# Side-chain replacements in a minibinder against a *Parahaliea maris* acyltransferase

The target was an acyltransferase from *Parahaliea maris*. Its binding site consisted mostly of loops, with a few strand residues, and mixed hydrophobic side chains with polar and charged groups.

Target sequence: MYGMNTAKILIWSLARVLPGHPIKTFTGRVRCRIGQKLVKEASPESIFAERLDLRGFDVKLGKLSGLGYDCLVITAGSHIHIGDRVTMGPRCTLVCNTHHFSVQGSEWVDSPSSKPIVIGDECFIATGATILGGVSIGSRSIVAAGAVVTEDVPPNSFVAGVPATVKRTTTPDRHHSNYKNCEENASSG

Starting 63-residue minibinder: GLSEEAKAFVRMLARSAKGLGFFTEEQEQLHLQRLEIFQGGDSSPEEVAEFRALYRATLAEPN

Backbone model:
């Protein structure tokens, strides 16, 4: 595993600069094939766009899902699961690790942690969004451009801002727009 | 009709789909569902027609 991860980093550092559209060009299709083999699990219909920066390979990527152009993916010993039909715009950041600083006695203590990211089926992750470790994004949700997602997102929700908050949701029940977790409203429906 | 904010969102959806190569009618229906979530409600028949016209026109733009 240790030496295998080093080899994967080197291989991807070369593959990520192969030019071209991931489906329409030969070199783009080669890049996607390489990405599909390097990560823990990927559909043969998954997309690894040009200049995607993978800094960890414990990633599962579903059917017709893509990691966008110039995105940054950092697993840091944790894992990322992306479902089916997820569209991800350019320059998104998925980062599992954080640094939690505290004071113990008279000293600063850095307490790094790494928690997984889960993105449900049919989500749209817009340009420049950041998703932090420990976040689960429910299916059919939209993360607005530039949003920073620090907490779980219920399914069928539009979230925006820094930190991201739920701006709109759709539910089977027309009256579940209240304050608390939209997942809870949708499920109680 | 669609608000200017919704039109901008539709163009963004189309450009993302174009970059990833997803052009099927099934995927277009997925993007309509995304528009409805973005707006917080169902689309009228007029809005659906406007979505399809704008989405397809944006897909057809030169690179």
């Amino acid at each position: 595993m240790y030496g295998m991860n080093t080899a994967k980093i080197l291989i991807w550092s070369l593959a990520r600069v192969l030019p071209g559209h991931p489906i329409k060009t030969f070199t783009g299709r080669v890049r996607c094939r390489i990405g599909q083999k390097l990560v823990k699990e990927a559909s043969p219909e998954s997309i690894f766009a040009e200049r995607l920066d993978l800094r960890g390979f414990d990633v599962k990527l579903g059917k017709l899902s893509g990691l966008g152009y110039d995105c940054l993916v950092i697993t840091a010993g944790s894992h990322i699961h992306i479902g089916d039909r997820v569209t991800m715009g350019p320059r998104c950041t998925l980062v599992c690790n954080t640094h939690h600083f505290s004071v113990q006695g008279s000293e600063w203590v850095d307490s790094p942690s790494s928690k997984p990211i889960v993105i449900g089926d049919e989500c749209f992750i817009a340009t420049g969004a950041t998703i932090l470790g420990g976040v689960s994004i429910g299916s059919r949700s939209i993360v607005a451009a530039g949003a920073v997602v620090t907490e779980d997102v219920p399914p069928n929700s539009f979230v925006a801002g820094v930190p991201a908050t739920v701006k709109r949701t759709t539910t089977p029940d027309r009256h579940h727009s209240n304050y608390k977790n939209c997942e809870e409203n949708a499920s109680s429906g | 009709g669609l608000s200017e904010e919704a039109k901008a969102f539709v163009r963004m959806l189309a450009r993302s789909a174009k970059g990833l190569g997803f052009f099927t009618e099934e995927q277009e229906q997925l993007h309509l569902q995304r528009l409805e979530i973005f707006q917080g409600g169902d689309s009228s028949p007029e809005e659906v027609a406007e979505f399809r016209a704008l989405y397809r026109a944006t897909l057809a733009e030169p690179n």

The binder's first helix lay across target F124, and the following loop reached target I47 and L64. Its second helix ran past target E122 toward I142 and F158. All structures and binding changes described here were predicted by computation, and none was measured.

## Trial 1: F9I

Binder F9, in the first helix, rested against target F124 and I142. Replacing it with isoleucine greatly reduced predicted binding relative to the starting design. The variant could not be placed reliably on the target, possibly because a shorter, branched side chain cannot cover these residues as a ring does.

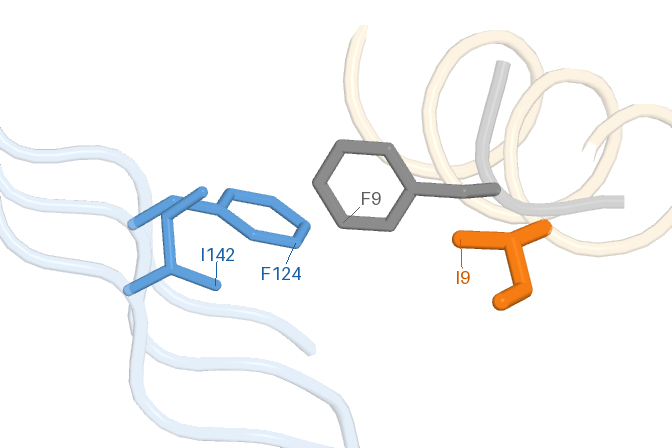
F9I overlaid on the earlier pose, with the old side chain gray, the new one orange, and target F124 and I142 blue. Dashes in these pictures mark polar contacts in a single prediction; the description keeps to bonds found in a majority of the models.

## Trial 2: I37L

Leucine replaced binder I37, a second-helix residue contacting target R140, I142, N156 and S157. Predicted affinity was far lower, and the starting design remained the current lead. No dependable complex emerged. Since the two side chains are isomers, shape probably mattered here beyond hydrophobicity.

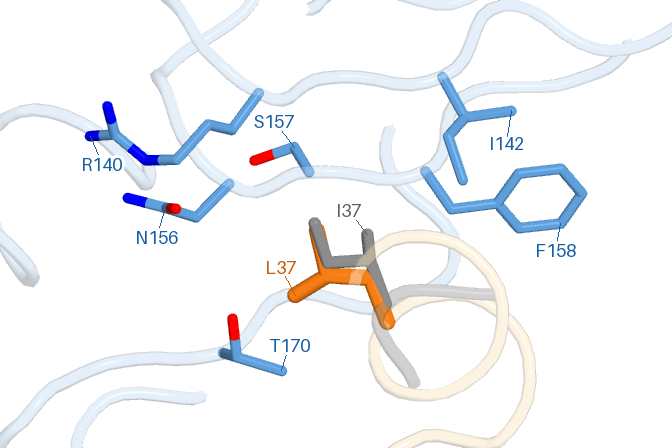
I37L overlaid on the earlier pose, near target R140, I142, N156 and S157.

## Trial 3: H31D

Binder H31, in the second helix, only grazed target T87 before its replacement with aspartate. Predicted binding was greatly improved, and the variant became the current lead.

D31 made no persistent target contact, but the interface shifted elsewhere. Binder Q27 gained a hydrogen bond to target T87, and binder F23 and L30 met target H21 and R85, respectively. The backbone hydrogen bond between binder K18 and target H21 disappeared. The benefit was probably indirect, perhaps because removing the histidine ring let Q27 approach the target.

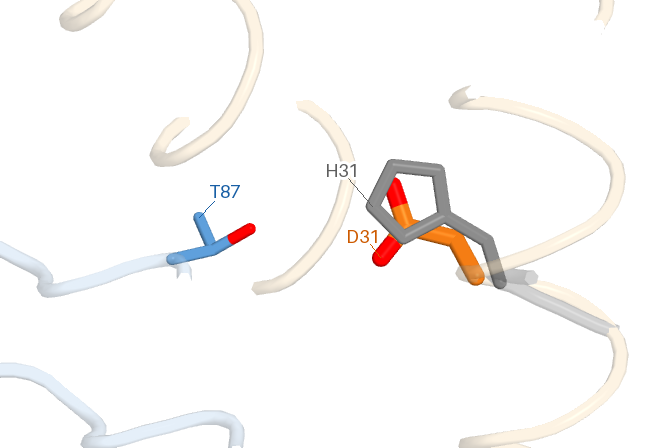
H31D beside target T87.

## Trial 4: M12D and F23E

Aspartate replaced binder M12, which lay in the first helix against target F124, A126 and A145, and glutamate replaced binder F23, a loop residue touching target H21. Predicted affinity was higher, so both were carried forward with H31D.

D12 hydrogen-bonded to target T127 and E23 to target H21, while binder L30 lost contact with target R85. Polar side chains may suit these polar partners, although neither replacement could be credited alone.

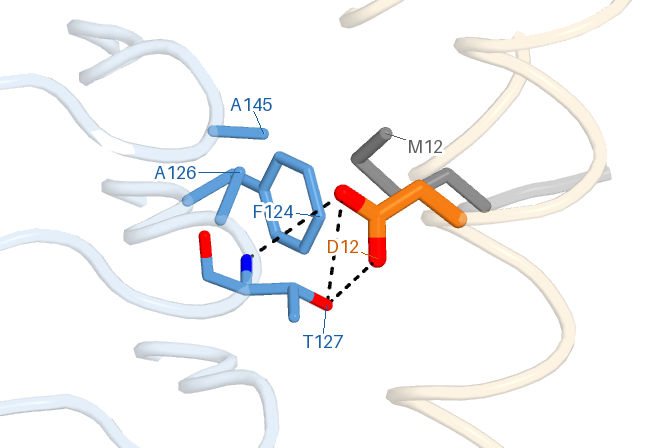
M12D with target F124, A126, T127 and A145.

## Trial 5: L30I and R34E

In the second helix, binder L30, which touched target E122, became isoleucine, and binder R34 became glutamate. R34 had hydrogen-bonded to target T87 and the backbone of R85, E122 and C123, while leaning on F124. Predicted binding was sharply reduced, with no reliable bound arrangement. Glutamate cannot donate hydrogen bonds to backbone carbonyls as arginine can, a plausible cause, though L30I may have contributed.

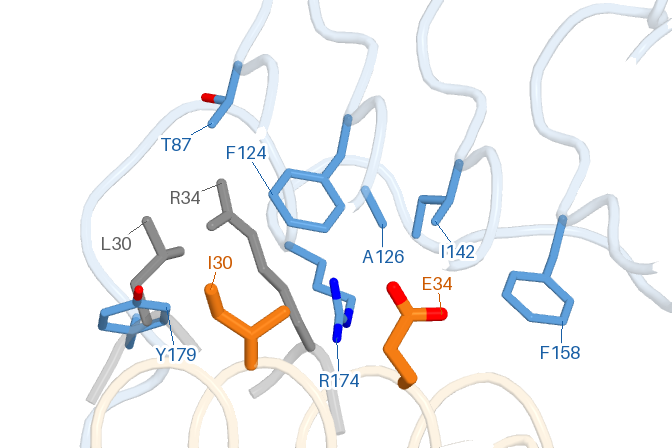
R34E and L30I with target T87, F124, I142 and F158.

## Trial 6: F9R and F22L

Arginine replaced binder F9, which contacted target F124 and I142, and leucine replaced binder F22, a loop residue against target I47, L64 and S65. The pair gave much lower predicted affinity, and the binder's position was uncertain. Losing either aromatic ring, or placing a charge on a hydrophobic patch, could have been responsible.

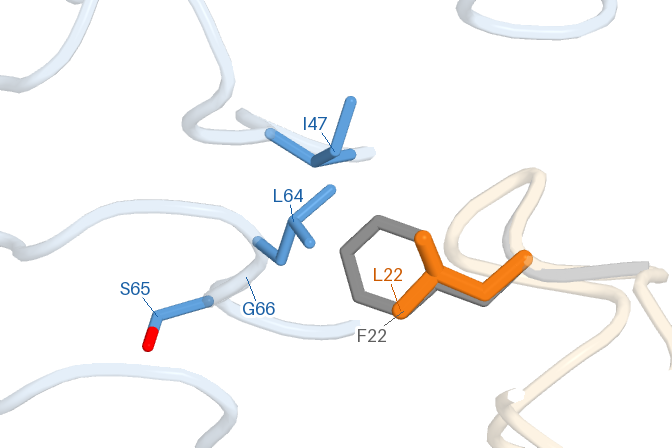
F22L overlaid on the earlier pose, near target I47, L64, S65 and G66.

## Trial 7: S16A

Binder S16, in the first helix against target F124, became alanine. Predicted binding was essentially unchanged, and the current lead was retained. A16 still touched F124, while binder D12 lost its hydrogen bond to target T127. Neither that bond nor the serine hydroxyl appeared essential.

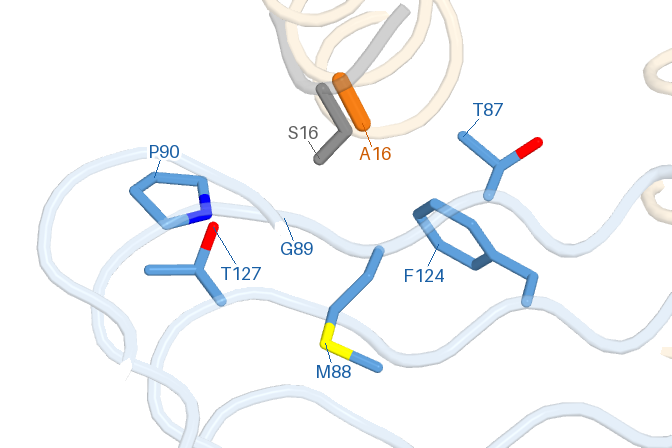
S16A with target T87, P90, F124 and T127.

## Trial 8: S16N and A17Q

Asparagine replaced binder S16 beside target F124, and glutamine replaced neighboring A17, which brushed target T87. Predicted affinity was far lower.

N16 kept the F124 contact, and Q17 found no lasting partner. Binder L20 shifted from target I47 and G66 to G68 and Y69, binder D12 lost its bond to target T127, and binder K18 regained its backbone bond to target H21. The added bulk may have displaced the first helix.

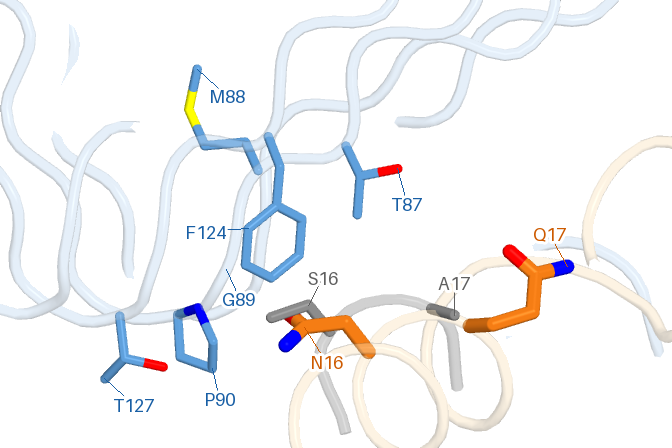
S16N and A17Q with target T87, M88, G89 and F124.

## Trial 9: L20S

Serine replaced binder L20, a first-helix residue nestled against target I47, G66 and T87. This greatly reduced predicted binding. S20 only skimmed target P22, I23 and I47, and binder F22 lost contact with target S65. Serine was probably too small and polar to fill the space.

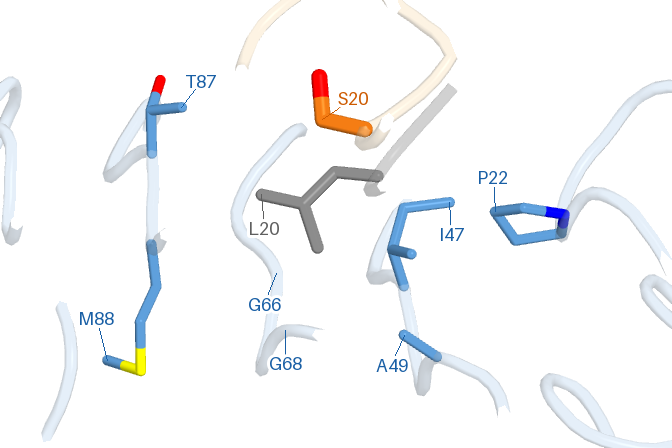
L20S with target P22, I47, G66 and T87.

## Trial 10: I37S

Binder I37, which touched target R140, I142 and S157 in the current lead, became serine. Predicted affinity was much lower, and no trustworthy complex was obtained. Together with I37L, this suggested a need for both isoleucine's nonpolar bulk and its branching.

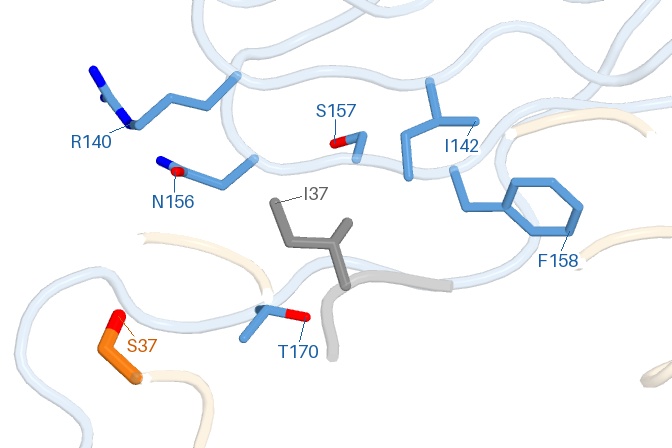
I37S overlaid on the earlier pose, near target R140, I142 and S157.

## Trial 11: G41W

Tryptophan replaced binder G41, a loop residue without stable target contacts. Predicted binding was about the same, and the replacement was not kept. W41 also failed to engage the target, so its large ring apparently added no useful interface.

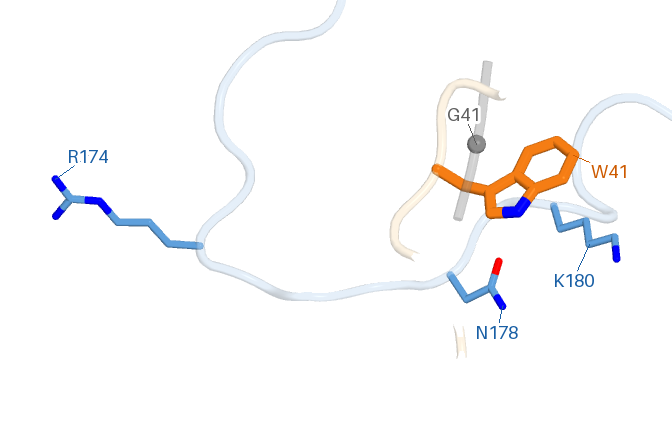
G41W with target R174, N178 and K180.

## Trial 12: E23Q and Q39H

Binder E23, hydrogen-bonded to target H21, became glutamine, and binder Q39, in the second helix at the fringe of target R168, became histidine. Predicted binding was effectively unchanged, and neither was adopted. Q23 preserved the hydrogen bond and H39 remained marginal, suggesting that position 23 did not require a negative charge.

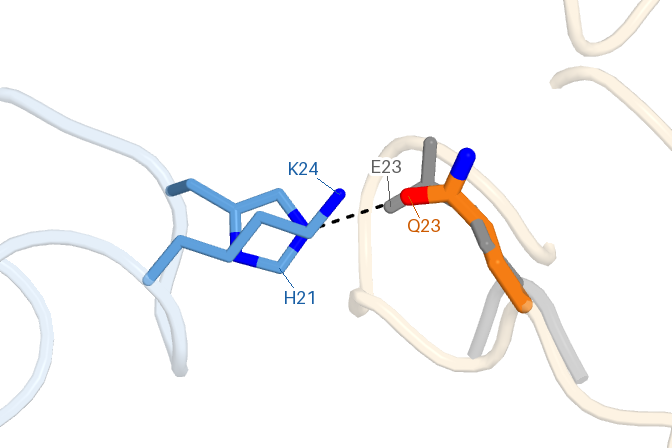
E23Q with target H21 and K24.

## Trial 13: D42M

Methionine replaced binder D42, a loop residue in faint contact with target H175. Predicted affinity stayed level, leaving the current lead in place. M42 had no consistent target partner, as would fit a peripheral position.

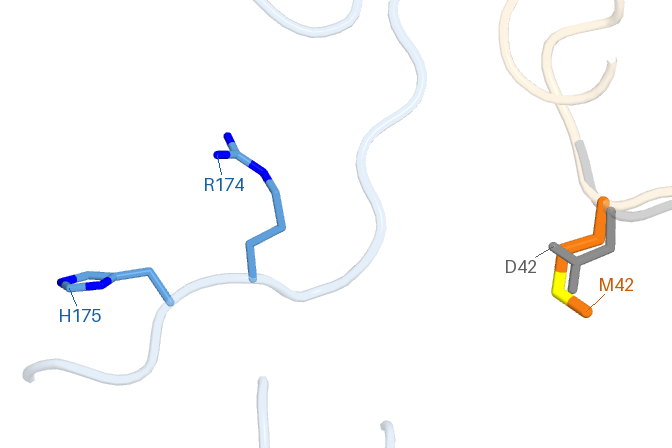
D42M with target R174 and H175.

## Trial 14: L20A and R34F

Alanine replaced binder L20, which contacted target I47, G66 and T87, and phenylalanine replaced binder R34, which bonded to T87 and the target backbone. Predicted binding was severely reduced, and the new contacts could not be established. Alanine offers less hydrophobic surface and phenylalanine lacks side-chain hydrogen-bond donors, so either might explain the loss.

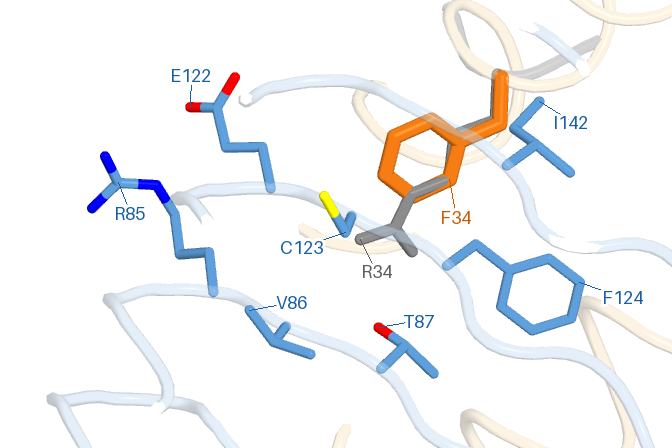
R34F overlaid on the earlier pose, near target R85, T87, E122, C123 and F124.

## Trial 15: R34M and Q39L

Binder R34, with its hydrogen bonds to the target loops, became methionine, while binder Q39, lightly touching target R168, became leucine. Far lower predicted affinity resulted, without a well-defined complex. Methionine is long and flexible but lacks arginine's guanidinium group. That loss was the likelier cause, although Q39L was not tested separately.

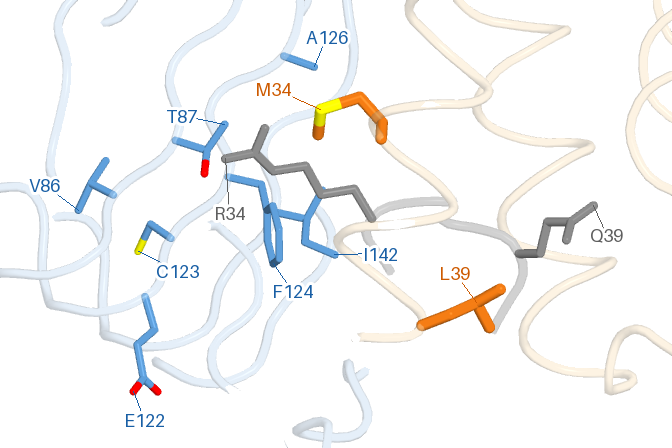
R34M and Q39L with target T87, E122, C123 and F124.

## Trial 16: D42E

Binder D42, which grazed target H175, was lengthened to glutamate. Predicted binding was practically unchanged, and aspartate was retained. E42 made only glancing contact with target R174, apparently too little for the opposite charges to help.

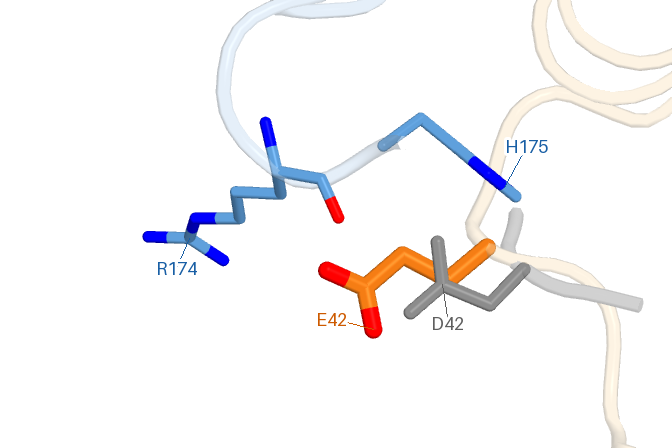
D42E with target R174 and H175.

## Trial 17: L13F and E23K

Phenylalanine replaced binder L13, in the first helix against target F124, and lysine replaced binder E23, the partner of target H21. Predicted binding was reduced.

F13 still contacted F124, but binder F9 left that residue and met target A144 and F158. K23 made no sustained target contact. Crowding by the new ring, loss of the H21 hydrogen bond, or both may have been responsible.

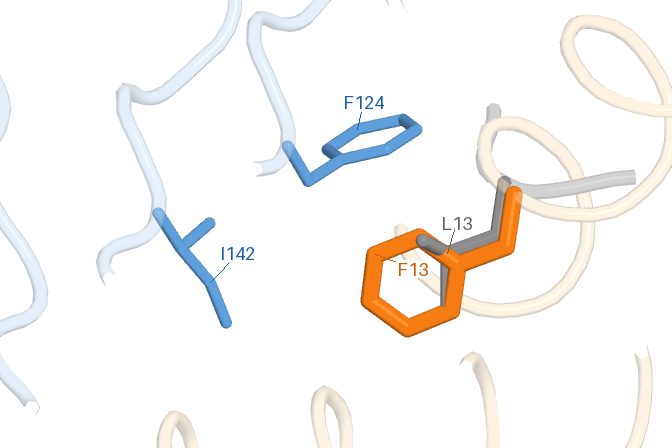
L13F with target F124 and I142.

## The best design and what the target favored

The best design came from trial 4 and carried M12D, F23E and H31D. Its predicted affinity was far higher than that of the starting design, and its interface was modelled with confidence.

Final sequence: GLSEEAKAFVRDLARSAKGLGFETEEQEQLDLQRLEIFQGGDSSPEEVAEFRALYRATLAEPN

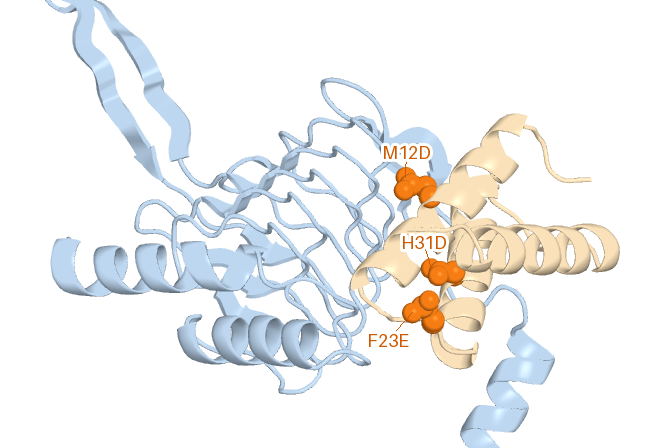
The final complex, with the target pale blue, the binder pale orange, and side chains differing from the start as orange spheres.

The predictions favored hydrophobic binder side chains of specific shape: an aromatic F9 against target F124 and I142, L20 against target I47, and a β-branched I37 beside target I142. Binder L13, F22, L30 and F38 extended the interface, although none was tested alone. Arginine appeared to be preferred at binder position 34, where it bonded to the target backbone. Every variant lacking it had much lower predicted affinity, but each also carried another replacement.

Around this core, the predictions favored aspartate at binder position 31, accompanied by a hydrogen bond from Q27 to target T87, and the polar pair at binder positions 12 and 23. Glutamine also served at 23, and either serine or alanine at 16. They argued against shrinking or reshaping the hydrophobic anchors, enlarging positions 16 and 17 together, or combining a ring at 13 with lysine at 23. The replacements at binder loop positions 41 and 42 offered no predicted gain.